The site on this DUF3718 domain-containing protein from Pseudoalteromonas posed a mixed chemical problem: acidic side chains lay beside an aromatic and aliphatic patch, flanked by threonine-rich loops. An antibody Fv had to complement charged, nonpolar and hydroxyl-bearing surfaces at once. Every structure and effect on binding was computed, not measured.

Target sequence: MHINKEATTFVAADSSPGTQVCMAVVSNKQLTLHKTIKDLHTNKHVIGKKLRCNNLSMNDFVALYDLDKSARFFNIEATTNTSIRDLAKVNKPMVVIMAGSK

Starting Fv: VH: QVQLQQPGAELVKPGASVKLSCKASGYTFDLYRYHWVKQRPGRGLEWIGRINGLNDATAYNEKFKSKATLTVDKPSSTAYMALSSLTSADSAVYYCAREFIERRGAIDYWGQGTTLTVSS VL: QAVVTQESALTTSPGETVTLTCRSSTGAVTTRHGANWVQEKPDHLFTGLIGGTSNRVPGVPARFSGSLIGDKAALTITGGQTEDEAIYFCALGYGKKQVFGGGTKLTVL

Structure prediction before any mutation:
């Protein structure tokens, strides 16, 4: 376990368009989300409903990491807890790596 | 060994501000949310708010939104709560406690608490 | 503004099973409330027991279990022991916020 004060960061799992959006979501910046979705020529309403990040719905993903600005971008209301999982187990599909970084 | 270290006591005058600390050790600081809880004798526990150690996102009990400000300092692995415009109603024991980000809802380790006394 | 309600006091005996409950003023407690159970022992010693309704914190004895019973969250102590004499708080989540119950003083005689 690394406790040497380096910040934990998100690292893209691959270069796919879906992963690019998930990385924009974890940035929690609406401008970054606008640009990414525009550059990929897709629709935010479709993305908000269909894209899964780390095998979580957009609603669950933004709630898990407290991504309030990304949640507002997709018009997602905050939830107390996701009933989908007990949160004891997050499957690793796409986006999150916990590591001391650069 | 997981630890959340808080100062045992703080004595301050009415109208002043104080910044309470919660020093974490024995684990990766930024993988957790840090909750702050107020306890007065005979009044149980009041949840003040929480802060995400990874991205600084906060949530507050509305009652405390103008009273408390939560921050974290990742290099020192320390969570802070600043309390402003102190009155005797702010005299209490204040706890910090952690919650694993990727295992929601388990507030597992608590600090020993800081006893704040607001007295003229 | 949600109010979380617990029994003020319960008494049990060593070896017996006791169930503490946690009610929400807003309606039935579900897994979305992510019930937390916390034990307070003398001199303000707080220890987390259960999170996410039923997930036992590592190191917590197996006699502690969390569940939903009817419209309430519940903490069950199966085969209670004298060292289980303590105050037990539940907390329920509402959106990003938490609300603590008033606590249940468990006496083990």
């Amino acid at each position: 376990m690394h406790i040497n004060k380096e910040a934990t960061t998100f690292v893209a799992a691959d270069s796919s368009p879906g992963t690019q959006v998930c990385m924009a979501v974890v940035s929690n910046k609406q401008l970054t989300l606008h640009k990414t979705i525009k550059d990929l020529h897709t629709n935010k309403h479709v993305i908000g409903k269909k894209l899964r990040c780390n095998n979580l719905s957009m609603n669950d993903f933004v709630a898990l990491y407290d991504l309030d600005k990304s949640a507002r971008f997709f018009n997602i209301e905050a939830t107390t807890n996701t009933s989908i999982r007990d949160l004891a187990k997050v499957n690793k599909p796409m986006v999150v790596i916990m590591a001391g970084s650069k | 060994q997981v630890q959340l270290q808080q100062p045992g006591a703080e004595l301050v005058k009415p109208g002043a501000s104080v910044k309470l600390s919660c020093k974490a050790s024995g684990y990766t600081f930024d993988l957790y949310r840090y909750h702050w809880v107020k306890q007065r004798p005979g009044r149980g526990l009041e949840w003040i708010g929480r802060i995400n150690g990874l991205n600084d996102a906060t949530a507050y009990n509305e009652k405390f939104k103008s009273k408390a400000t939560l921050t974290v300092d990742k290099p020192s692995s320390t969570a802070y709560m600043a309390l402003s415009s102190l009155t005797s109603a702010d005299s209490a024991v204040y706890y910090c406690a952690r919650e694993f980000i990727e295992r929601r809802g388990a507030i597992d380790y608590w600090g020993q608490g800081t006893t704040l006394t607001v007295s003229s | 503004q949600a109010v979380v309600t617990q029994e003020s006091a319960l008494t049990t005996s060593p070896g017996e099973t006791v169930t503490l409950t946690c009610r929400s003023s807003t309606g039935a407690v579900t897994t979305r409330h992510g019930a937390n159970w916390v034990q307070e022992k003398p001199d303000h010693l707080f220890t987390g027991l259960i999170g996410g309704t039923s997930n036992r914190v590592p190191g917590v004895p197996a006699r502690f279990s969390g569940s939903l019973i009817g419209d309430k969250a519940a903490l069950t102590i199966t085969g209670g022991q004298t060292e289980d004499e303590a105050i037990y708080f539940c907390a329920l989540g509402y959106g990003k916020k938490q609300v603590f119950g008033g606590g249940t003083k468990l006496t083990v005689l």

Numbering is sequential along each chain. Antibody residues are labelled heavy or light, and all others belong to the target.

Step 1 put tryptophan in place of heavy Leu54, leucine in place of heavy Glu102, glycine in place of light Arg32 and tyrosine in place of light Asn55. Heavy Leu54 had rested against Thr8, Phe10 and Tyr65, and heavy Glu102 had hydrogen-bonded to Tyr65; the light residues made little or no contact. Predicted affinity fell sharply. No reliable complex emerged, possibly because both heavy substitutions disturbed the surroundings of Tyr65.

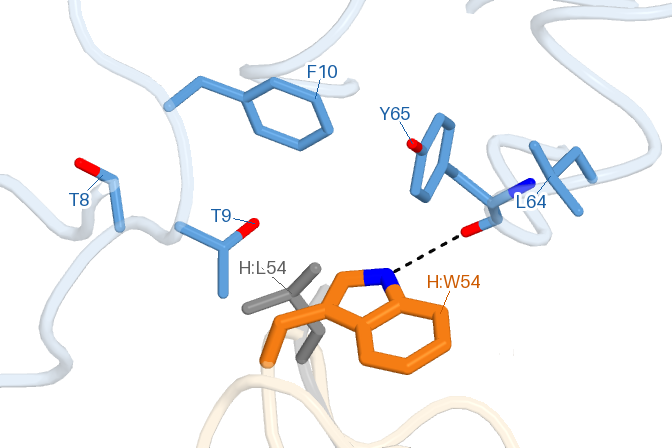
Tryptophan in place of heavy Leu54 near Thr8, Phe10 and Tyr65, with the old side chain gray, the new one orange and target residues blue. Only one of the repeated predictions is pictured each time, with dashes for its possible hydrogen bonds; the text counts only contacts that most of the models share.

Step 2 introduced histidine in place of light Ser54, which lacked a steady contact, and isoleucine in place of light Lys96, which formed a salt bridge with Asp68 and lay against Ala78. The predicted loss was large, and the binding mode became uncertain. Isoleucine could not pair with the carboxylate, a plausible cause.

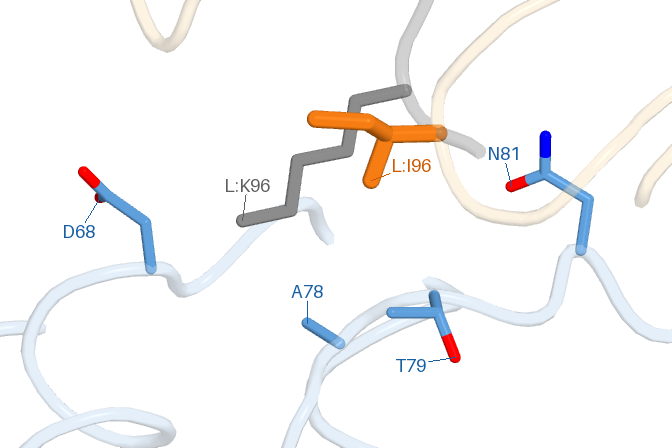
Isoleucine in place of light Lys96, with Asp68 and Ala78.

In step 3, aspartate stood in place of heavy Arg33, which had bonded to Asp66 and the Leu64 backbone, and phenylalanine in place of the unengaged heavy Arg103. This was predicted to impair binding severely. The complex was poorly defined, perhaps because one carboxylate would now face another.

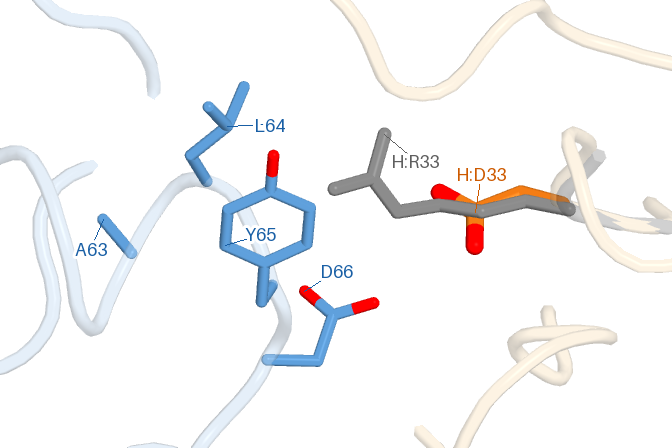
Aspartate in place of heavy Arg33, overlaid on the earlier pose, with Leu64 and Asp66.

Step 4 combined glycine in place of heavy Glu102, a partner of Tyr65, with lysine in place of light Arg32 and serine in place of light Gly34 and Gly93, all peripheral at most. Predicted affinity dropped steeply, leaving no dependable pose. Losing the side chain against Tyr65 may have contributed.

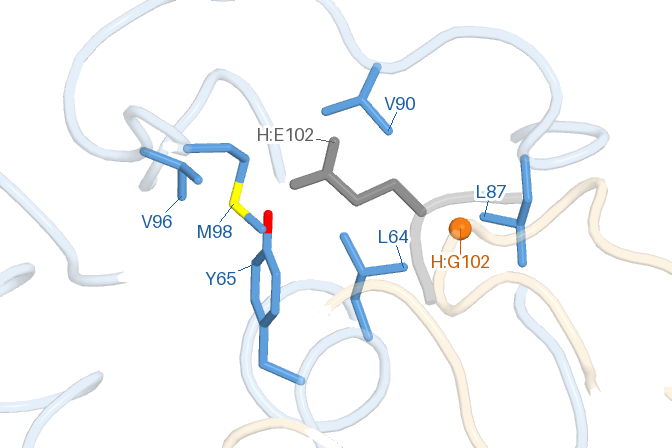
Glycine in place of heavy Glu102, overlaid on the earlier pose, with Leu64 and Tyr65.

Step 5 placed asparagine in place of heavy Thr28, which grazed Thr8, and glycine in place of light Tyr94, which had no steady partner. The pair gave a predicted gain and became the running best. Heavy Asn28 hydrogen-bonded to Thr8, while light Gly94 just reached Thr79. Either the new bond or a less bulky, more flexible light CDR3 could have been responsible.

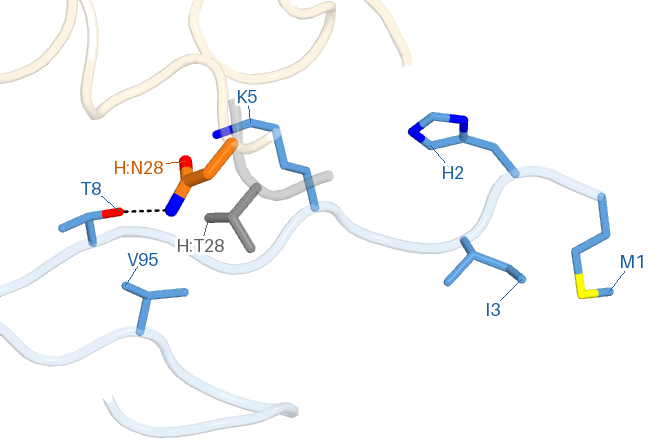
Asparagine in place of heavy Thr28, with Lys5 and Thr8.

Step 6 used glutamate in place of heavy Leu31, which brushed Thr8 and Ile97, and threonine in place of heavy Arg33, the partner of Leu64 and Asp66. A large predicted loss followed, without a trustworthy pose. Threonine probably lacked both the reach and the charge to engage Asp66.

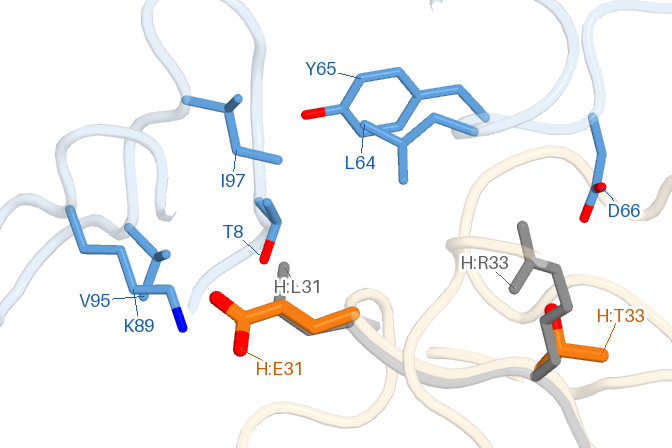
Threonine in place of heavy Arg33 and glutamate in place of heavy Leu31, overlaid on the earlier pose, with Asp66 and Ile97.

Step 7 brought glutamine in place of heavy Asn28, phenylalanine in place of heavy Leu54, glycine in place of heavy Ala57 and isoleucine in place of light Arg32. These had respectively bonded to Thr8, covered the Phe10 patch, touched Asp66 and skimmed Thr79 and Asn81. Together they were predicted to impair binding greatly. With the pose unresolved, no single cause could be identified.

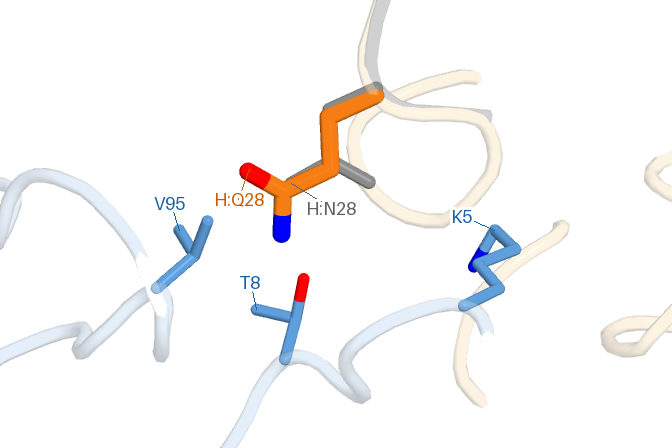
Glutamine in place of heavy Asn28, overlaid on the earlier pose, with Lys5 and Thr8.

Step 8 set aspartate in place of heavy Asn55, which hydrogen-bonded to the Tyr65 backbone, and leucine in place of light Lys96, the counterion to Asp68. Predicted affinity fell heavily and no convincing complex formed. Both substitutions made the Fv more negative near an acidic surface, a likely penalty.

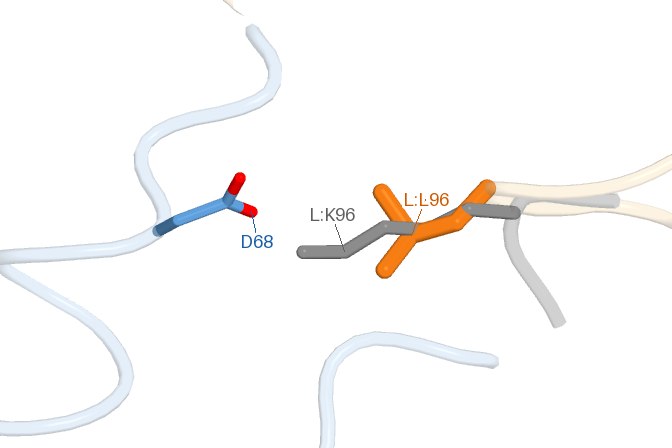
Leucine in place of light Lys96, overlaid on the earlier pose, with Asp68.

Step 9 had glutamate in place of heavy Asp30, asparagine in place of heavy Arg104, tyrosine in place of light Thr31 and leucine in place of light Gly95. Heavy Asp30 had bonded to Lys5 and Thr8, heavy Arg104 had leaned on Ile84, and the light residues were marginal. The result was a large predicted loss with an uncertain pose. The longer acid may have misaligned the bonds to Thr8, although it was not tested alone.

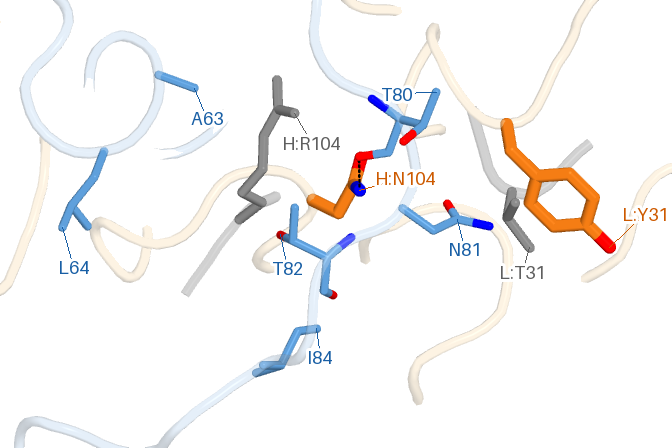
Asparagine in place of heavy Arg104 and tyrosine in place of light Thr31, with Thr80, Thr82 and Ile84.

Step 10 paired alanine in place of heavy Asn28, a hydrogen-bond partner of Thr8, with asparagine in place of heavy Leu54, which contacted Thr8, Phe10 and Tyr65. Predicted affinity declined sharply, and the Fv found no clear position. Alanine could not supply the bond, and a polar amide probably suited the aromatic patch poorly.

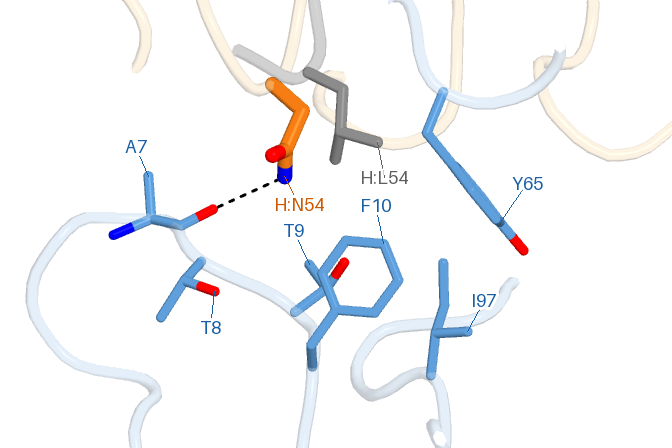
Asparagine in place of heavy Leu54, with Thr8, Phe10 and Tyr65.

In step 11, glutamate went in place of heavy Phe100, which had no stable target contact, and leucine in place of heavy Glu102, bonded to Tyr65. These were predicted to impair binding strongly. No credible pose remained; the missing hydrogen bond or an altered heavy CDR3 conformation could have explained this.

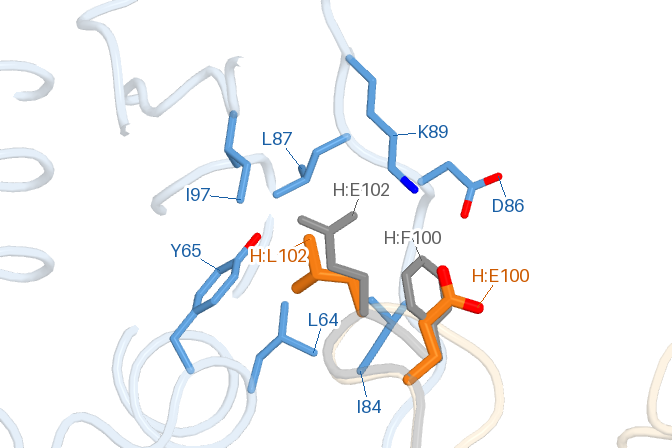
Leucine in place of heavy Glu102 and glutamate in place of heavy Phe100, overlaid on the earlier pose, with Leu64 and Tyr65.

Step 12 tested glutamine in place of heavy Glu102, which bonded to and lay against Tyr65, and tyrosine in place of light Gly94, which grazed Thr79. The predicted loss was again large. Heavy Gln102 kept the hydrogen bond but not the packing, and the restored light Tyr94 made no steady contact. Such small contact changes did not readily explain the result.

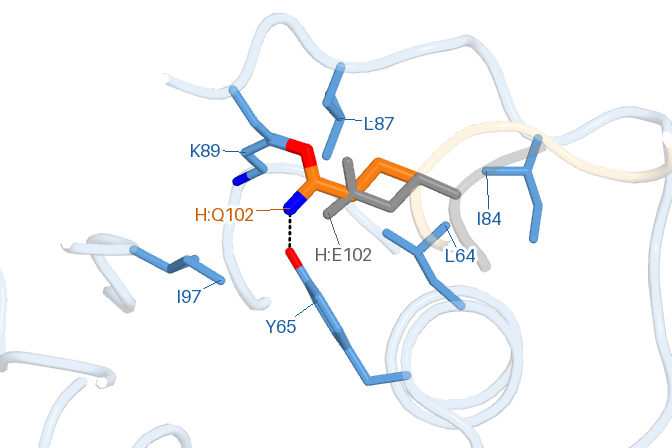
Glutamine in place of heavy Glu102, with Leu64 and Tyr65.

Step 13 introduced histidine in place of heavy Arg33, which held Leu64 and Asp66, and arginine in place of heavy Asn55, which held the Tyr65 backbone. Predicted affinity fell far, with no well-defined complex. Relocating a positive charge apparently did not replace these specific bonds.

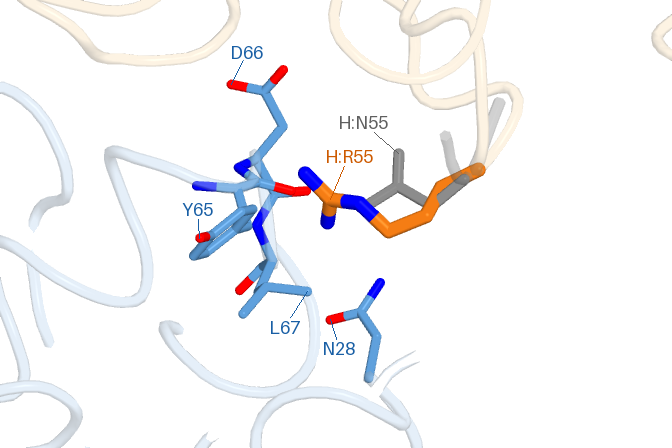
Arginine in place of heavy Asn55, overlaid on the earlier pose, with Tyr65 and Asp66.

Step 14 put tryptophan in place of heavy Glu102, beside Tyr65, and proline in place of light Gly94, near Thr79. A severe predicted loss resulted, and the pose was unreliable. Indole bulk or a constrained light CDR3 backbone may have been at fault.

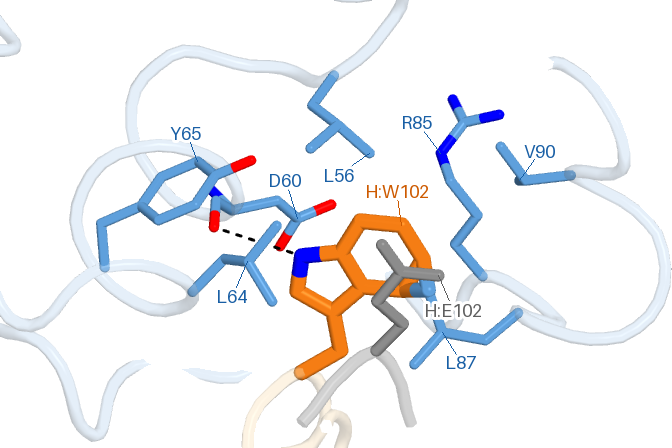
Tryptophan in place of heavy Glu102, with Leu64 and Tyr65.

Step 15 used lysine in place of heavy Arg50, salt-bridged to Asp66, and glutamine in place of heavy Arg104, which touched Ile84. Predicted affinity was essentially unchanged, and the running best was retained. Neither new residue held a steady contact, but heavy Asn28 gained a hydrogen bond to the Met94 backbone and heavy Leu31 settled against Ile97, perhaps compensating.

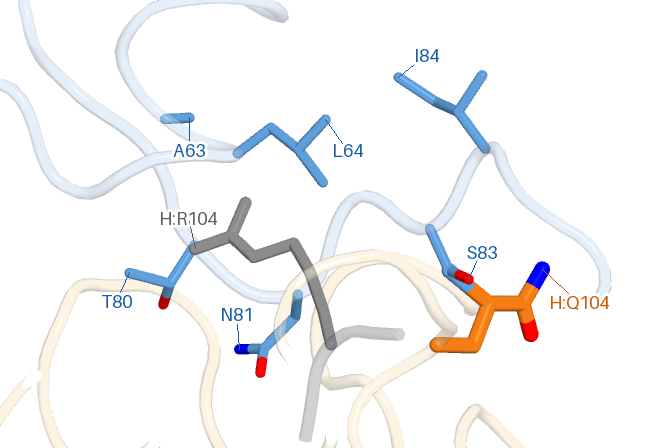
Glutamine in place of heavy Arg104, with Leu64 and Ile84.

Step 16 combined serine in place of heavy Ala57, which rested on Asp66, with arginine in place of light Lys96, paired with Asp68. This was predicted to improve binding, and both were carried forward. Heavy Ser57 added a hydrogen bond to the Asp66 backbone, and light Arg96 preserved the salt bridge. Heavy Asn28 also reached the Met94 backbone, and heavy Arg50 packed against Asp66. Adding a small donor while conserving charge plausibly suited this acidic stretch.

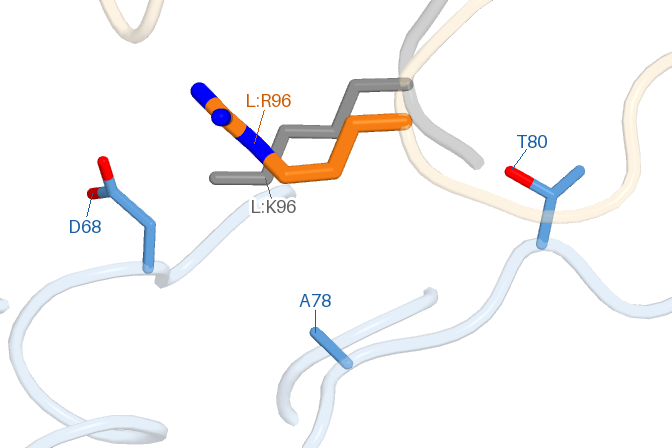
Arginine in place of light Lys96, with Asp68 and Ala78.

Step 17 brought glutamine in place of heavy Glu102, proline in place of heavy Arg104, lysine in place of heavy Ala106 and tyrosine in place of light Gly93. In the running best, heavy Glu102 engaged Tyr65 and Arg85, and heavy Arg104 contacted the Ala63 backbone and Thr80 through Thr82; the other two had no steady partners. Predicted affinity rose, and the set was kept. Heavy Gln102 retained its Tyr65 contacts and exchanged the Arg85 salt bridge for a main-chain hydrogen bond with Asp86. Heavy Pro104 lay against Leu64 and Thr82, and light Tyr93 against Thr80 and Thr82, while heavy Lys106 remained unengaged. The new packing may have helped. Glutamine's acceptability here suggested that light Tyr94 underlay the loss in step 12, although the backgrounds differed.

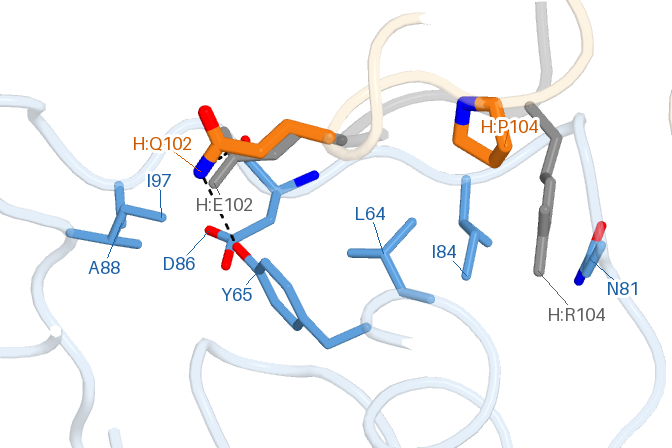
Proline in place of heavy Arg104 and glutamine in place of heavy Glu102, with Leu64, Tyr65 and Asp86.

This design was the overall best, with a confidently modelled interface and a large predicted gain over the start. It carried heavy Asn28, Ser57, Gln102, Pro104 and Lys106, and light Tyr93, Gly94 and Arg96.

Final Fv: VH: QVQLQQPGAELVKPGASVKLSCKASGYNFDLYRYHWVKQRPGRGLEWIGRINGLNDSTAYNEKFKSKATLTVDKPSSTAYMALSSLTSADSAVYYCAREFIQRPGKIDYWGQGTTLTVSS VL: QAVVTQESALTTSPGETVTLTCRSSTGAVTTRHGANWVQEKPDHLFTGLIGGTSNRVPGVPARFSGSLIGDKAALTITGGQTEDEAIYFCALYGGRKQVFGGGTKLTVL

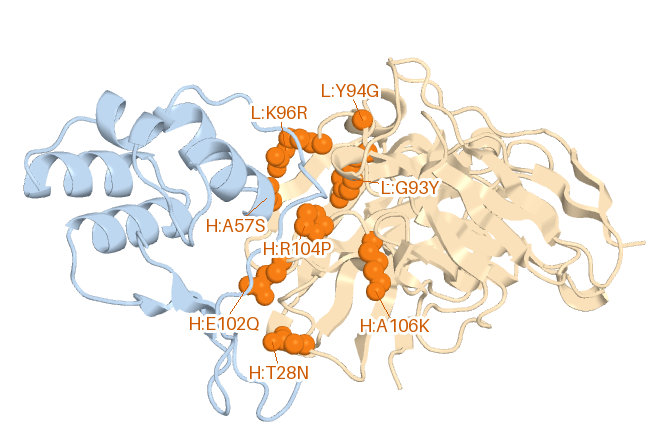
The final complex, with the target pale blue, the Fv pale orange and side chains differing from the start as orange spheres.

Because substitutions always came in groups, preferences at individual positions remained inferences. The predictions favored cations facing Asp66 and Asp68, especially at heavy Arg33 and light Arg96, with heavy Arg50 appearing more dispensable. Small polar groups at heavy Asn52, Asn55 and Ser57 bonded along the same stretch. Around Tyr65, they favored aliphatic packing from heavy Leu54 and Ile101 and a glutamate or glutamine at heavy position 102. Thr8 was served by the short polar side chains of heavy Asn28 and Asp30, and the Thr80–Thr82 loop by light Tyr93, heavy Pro104 and the light CDR1 backbone. The predictions argued against removing the charge at heavy 33 or light 96, adding acids near Asp66, placing aromatic or polar residues at heavy 54, and replacing light Gly94 with tyrosine or proline.